Nanobody design against a Roseateles tetratricopeptide repeat protein

Target, a tetratricopeptide repeat protein from Roseateles: MEPGDYYMLGSLRMREAKLESAAQCFEHDIALASKTGTYYFLGSSAIRLADLMLRLNNPSRAKEVMALVDDETGEYIDGAGFRTKAVLLREAEEQLIHRPSAE

Starting binder, a nanobody (VHH): QVQLQESGGGLVQAGGSLRLSCAASGNGVDLKTMGWYRQAPGKERELVASILANILTNYADSVKGRFTISRDNAKNTVYLQMNSLKPEDTAVYYCAAHERPLYGNPEEIMRKMDYWGQGTQVTVSS

The site combined target helix residues, including I30, S34, L42 and L68, with loops around Y39 and the acidic D70. At the start, the binder's CDR2 lay against the helices, CDR3 reached both loops, and CDR1 touched target A67. Numbering is sequential along each chain and follows no antibody scheme, and every substitution was made in the binder. All structures and binding effects described here were computed, and none was measured.

1. N54D/R111K changed a CDR2 residue and a CDR3 residue, neither in lasting contact with the target. Predicted affinity rose over the starting design, and both substitutions were kept. The new side chains also lacked stable contacts, but the pose shifted: binder L52 and L56 met target Y39 and binder N58 met target G37, while some packing against target V65, A67 and L68 was lost. The benefit was probably indirect and could not be assigned to either substitution.

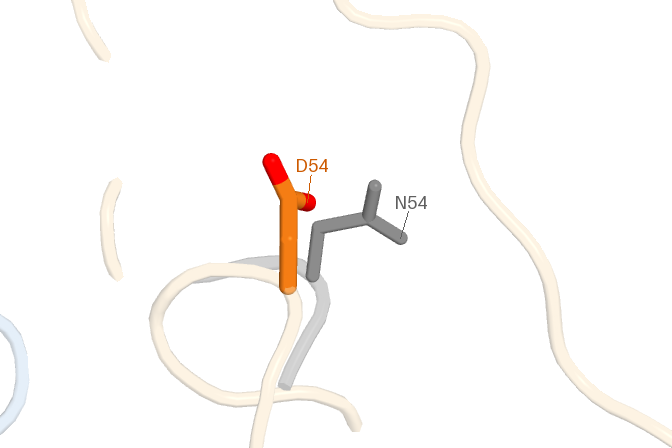
N54D with the old binder laid onto the new pose, old side chain gray and new orange; target residues, blue in close-ups, are too distant to appear here. The close-ups each come from a single predicted structure, whose polar contacts are dashed; the text goes by what most predictions agree on, which may be fewer bonds.

2. P106R replaced a CDR3 proline that rested against target G37. This raised predicted affinity, and the variant became the best design so far. R106 kept that contact and hydrogen-bonded to the backbone of target T36. Binder N58 gained a bond to the target S34 backbone and binder Y103 met target D70, although binder L52 left target Y39. A long hydrogen-bond donor probably suited this loop because it could reach backbone that proline could not bond to.

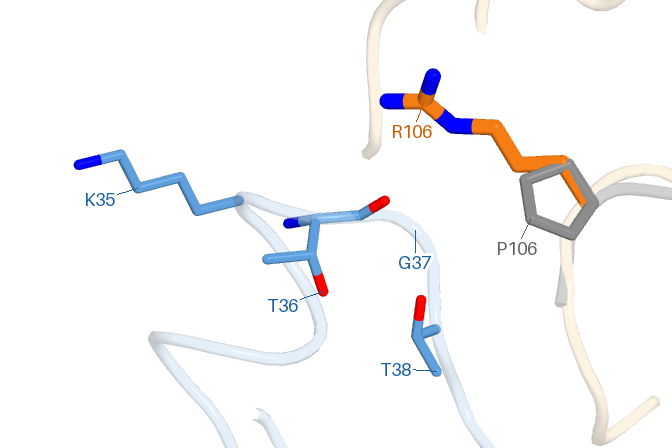
P106R with target K35, T36, G37 and T38.

3. In I55T/L102F, the original CDR2 isoleucine had packed against target L68, and the CDR3 leucine had only grazed target Y39. Predicted affinity fell sharply. No reliable pose emerged, so new contacts could not be read. Threonine may have offered too little hydrophobic surface, or phenylalanine may have crowded the loop.

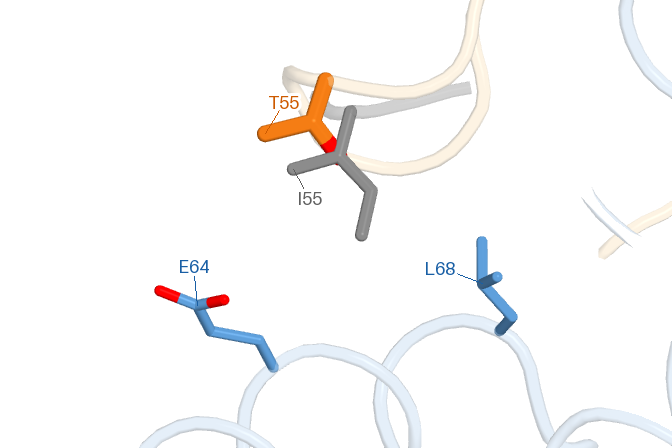
I55T laid onto the earlier pose, with target E64 and L68.

4. R100N exchanged the CDR3 arginine that formed salt bridges with target D70 and E72. The result was a large fall in predicted affinity. N100 merely brushed target D70 and D71, and binder K64 and R106 lost their bonds to the backbone of target K35 and T36. A short, neutral amide apparently lacked the reach and charge this acidic loop called for.

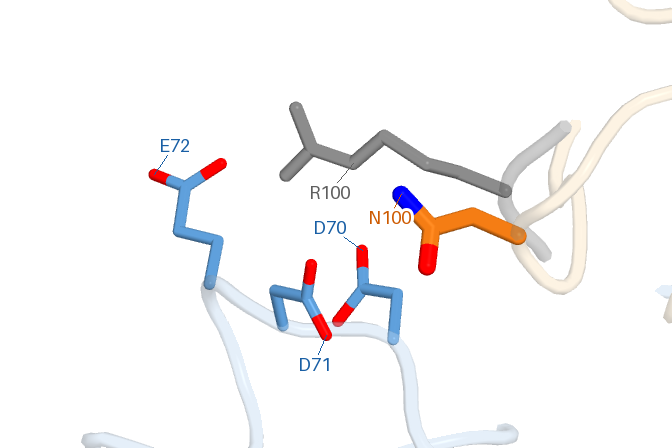
R100N with target D70, D71 and E72.

5. L56F/R100N/G104V combined that substitution with changes at CDR2 L56, which contacted target S34, Y39 and L42, and CDR3 G104, which bonded backbone to backbone with target Y39. Predicted affinity dropped far below that of the best design so far, and the binder could not be placed with confidence. R100N had been damaging alone, so the effect of the bulkier residues remained unknown.

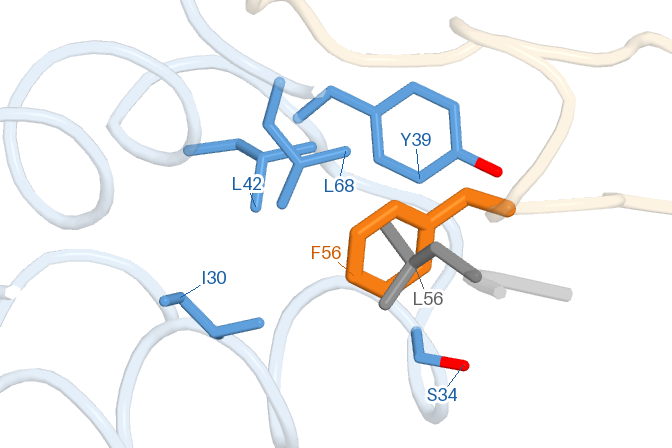
L56F with target I30, S34, Y39, L42 and L68.

6. E108L replaced a CDR3 glutamate that hydrogen-bonded to target Y40 and lay against it. Predicted affinity fell steeply. L108 found no lasting partner, and binder N58 lost its bond to the target S34 backbone. Glutamate can accept a hydrogen bond from a tyrosine hydroxyl, and leucine's inability to do so probably mattered.

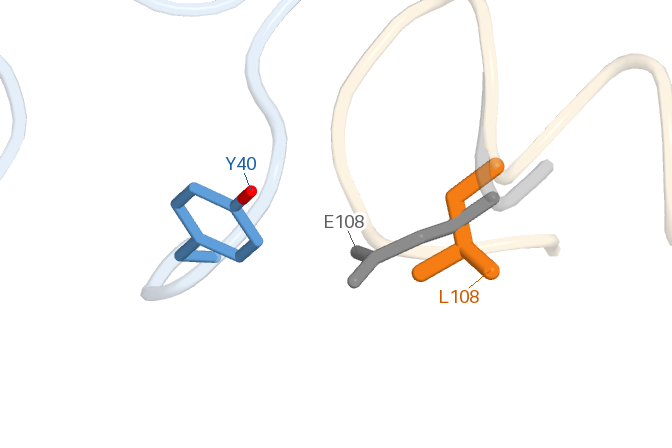
E108L with target Y40.

7. N58E/P101L altered CDR2 N58, which bonded to the target S34 backbone and touched G37, and CDR3 P101, which sat against target L68 and D70. A large drop in predicted affinity followed. E58 bonded to target Y39 instead and L101 added target V69, but binder K64 and R106 lost their bonds to the target backbone, and binder L52 left target L68. The local gains seemingly came at the expense of the wider fit.

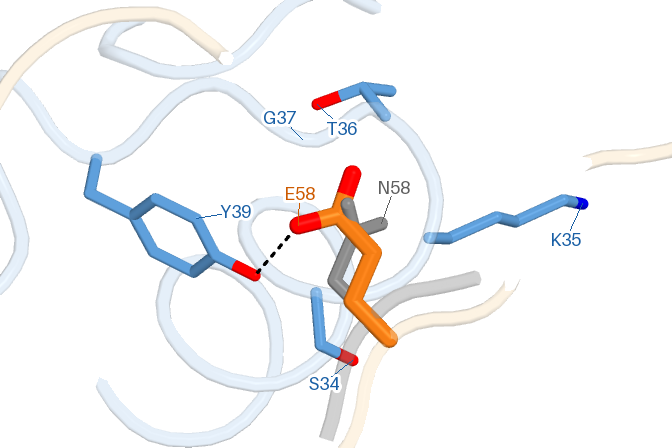
N58E with target S34, K35, T36, G37 and Y39.

8. G104L/N105I changed neighbours in CDR3: the glycine bonded to the backbone of target Y39, and the asparagine packed against and hydrogen-bonded to target Y40. Predicted affinity fell a long way, with no dependable pose. A side chain at 104 may have disturbed a backbone shape that glycine allowed, and isoleucine's side chain cannot hydrogen-bond. Either could have been responsible.

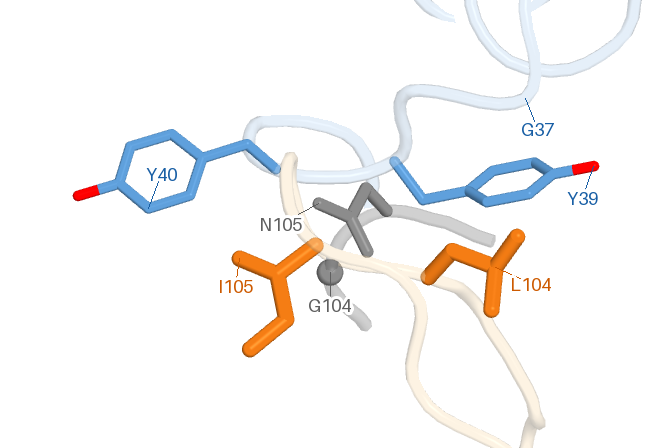
G104L/N105I with target G37, Y39 and Y40.

9. I55S put serine in place of the CDR2 isoleucine lying against target L68. Predicted affinity plunged, and the binder's placement became uncertain. This single substitution suggested that position 55 needed hydrophobic bulk against the target leucine, a reading that also fitted the threonine in variant 3.

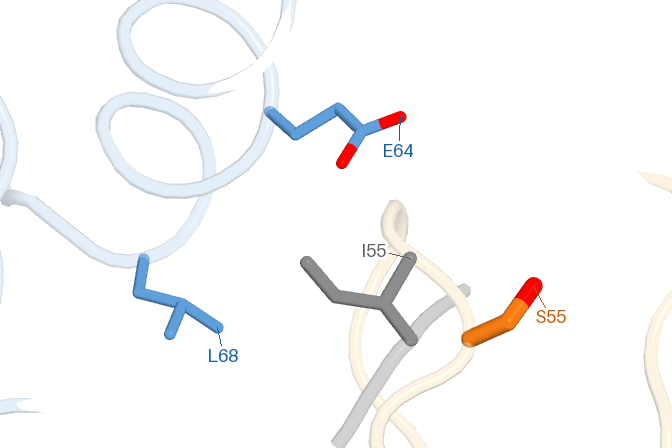
I55S laid onto the earlier pose, with target E64 and L68.

10. A53G/D54N/P101V trimmed a CDR2 alanine touching target A67, restored asparagine at the non-contacting position 54, and replaced the proline against target L68 and D70. Predicted affinity rose, and all three were carried forward in the best design so far. G53 and N54 made no stable contacts, V101 packed against target V69 and D70, and binder L52 regained target Y39. Freer backbones may have let the loops settle, though no substitution was tested alone.

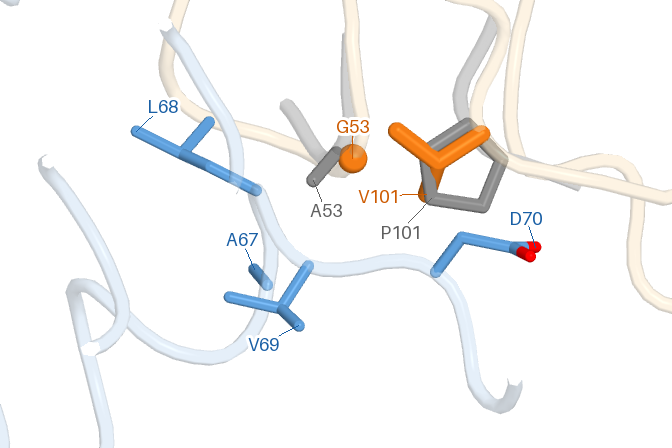
A53G/P101V with target A67, L68, V69 and D70.

11. V101D replaced the new valine, which contacted target V69 and D70. Predicted affinity fell heavily, and no trustworthy pose was found. Aspartate probably both removed nonpolar packing and brought a negative charge beside an already acidic target loop.

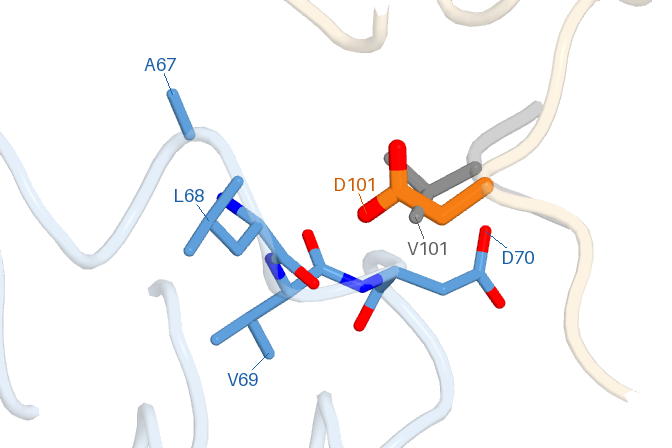
V101D laid onto the earlier pose, with target A67, L68, V69 and D70.

12. L56N changed the CDR2 leucine that now nestled among target S34, Y39, L42 and L68. The substitution lowered predicted affinity. N56 hydrogen-bonded to target Y39 but lost L42 and L68, and binder V101 came away from target V69 and D70. Neither that bond nor a new salt bridge from binder K32 to target D71 appeared to repay the lost packing.

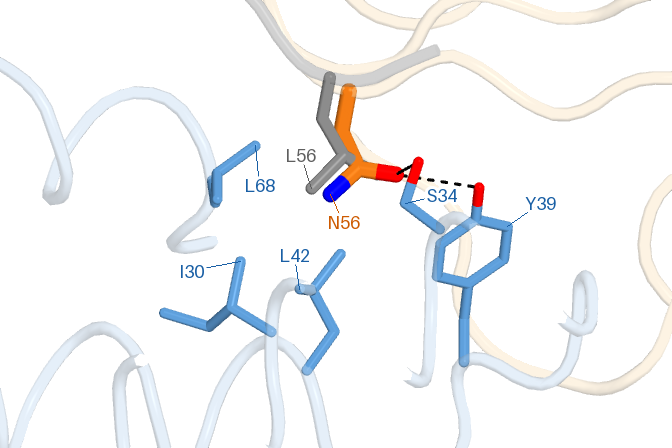
L56N with target I30, S34, Y39, L42 and L68.

13. Y103W/E108M replaced the CDR3 tyrosine, which contacted target Y39, L42, G43 and D70 and bonded to the backbone of L68 and D70, along with the glutamate bonded to target Y40. Predicted affinity declined. Both new residues packed against target Y40 alone, without the old hydrogen bonds. Tryptophan, larger and lacking a hydroxyl, probably could not occupy the tyrosine's niche, although E108M may have shared the blame.

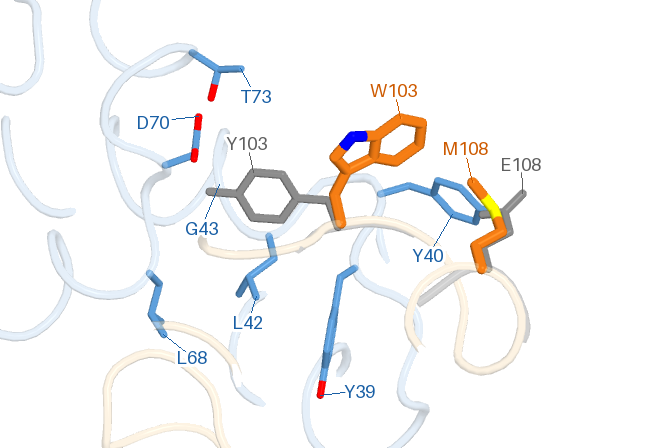
Y103W/E108M with target Y39, Y40, L42, G43, L68 and D70.

14. L56Q/V101I altered the leucine against target S34, Y39, L42 and L68 and the valine against target V69 and D70. Predicted affinity went down. Q56 retained those partners and added a bond to the target I30 backbone, while I101 moved to target L68 and binder R106 lost its bond to target T36. Burying a polar amide or enlarging residue 101 could each have been costly.

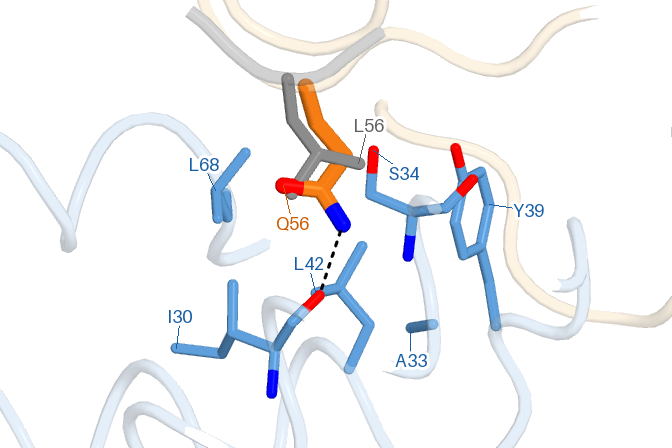
L56Q with target I30, A33, S34, Y39, L42 and L68.

15. T57V/N105M/E108W changed a CDR2 threonine whose backbone bonded to target S34, plus the CDR3 residues hydrogen-bonded to target Y40. There was a fall in predicted affinity. V57 preserved the backbone bond, but M105 only packed against target Y40, and W108 had no lasting contact. Losing the polar bonds to that tyrosine was a plausible cause.

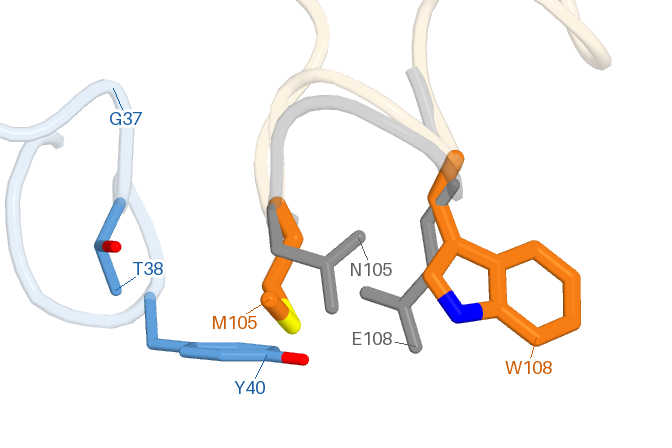
N105M/E108W with target G37, T38 and Y40.

16. L102Q replaced the CDR3 leucine that made glancing contact with target Y39. Predicted affinity fell. Q102 touched it just as lightly, while binder K32 gained a salt bridge to target D71 and binder I55 met target E64. The contacts did not explain this result.

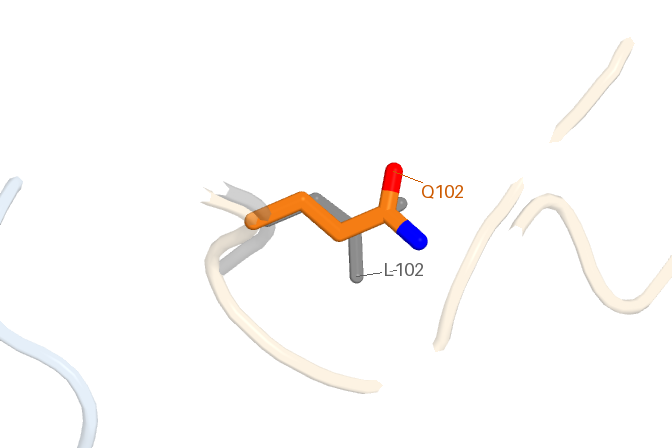
L102Q, with no target residue near enough to be drawn.

17. Y103L/N105F exchanged the tyrosine that spanned target Y39, L42, G43, L68 and D70, and the asparagine bonded to target Y40. Predicted affinity dropped sharply, leaving no credible pose. Neither new side chain could hydrogen-bond, which may have left CDR3 poorly anchored.

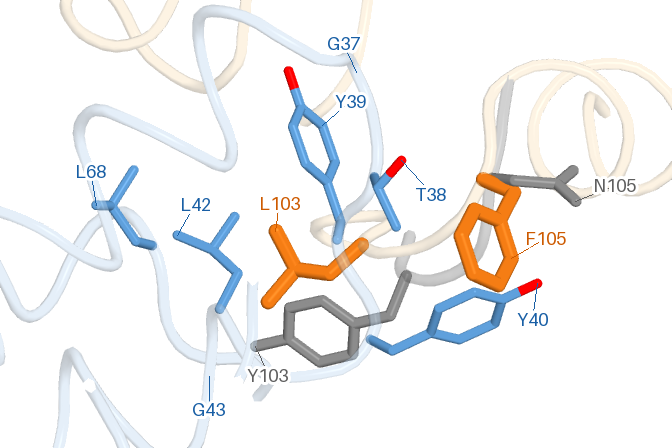
Y103L/N105F laid onto the earlier pose, with target residues including Y39, Y40, L42, G43 and L68.

The best design overall was variant 10, with predicted affinity far above the start. Because position 54 had reverted, its net substitutions were A53G/P101V/P106R/R111K.

Final sequence: QVQLQESGGGLVQAGGSLRLSCAASGNGVDLKTMGWYRQAPGKERELVASILGNILTNYADSVKGRFTISRDNAKNTVYLQMNSLKPEDTAVYYCAAHERVLYGNREEIMKKMDYWGQGTQVTVSS

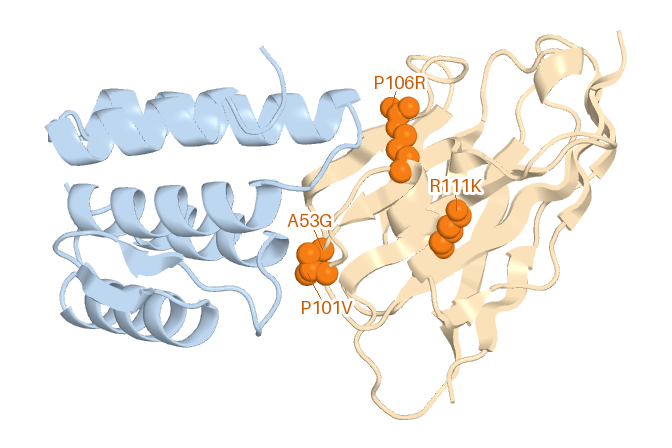
The whole final complex, target pale blue and binder pale orange, with side chains that differ from the start as orange spheres.

The predictions favored a binder with a hydrophobic centre and well-placed polar contacts around it. In CDR2, that meant aliphatic I55 and L56 against the target patch of Y39, L42 and L68, with binder T57 and N58 hydrogen-bonded to target S34. In CDR3, it meant a long, positive R100 facing target D70 and E72, a compact nonpolar residue such as valine at 101, and R106 reaching the target T36 backbone. Binder E108 supplied a hydrogen-bond acceptor for target Y40. Tyrosine at binder position 103, glycine at 104 and asparagine at 105 also appeared worth keeping for their bonds to the target backbone and Y40, though they were changed only in combinations.

The predictions disfavored polar residues at binder positions 55 and 56, loss of the arginine at 100, an acid at 101, glutamine at 102 and hydrophobic replacements at 108. A new hydrogen bond or salt bridge did not by itself ensure higher predicted affinity, especially when established contacts were lost elsewhere.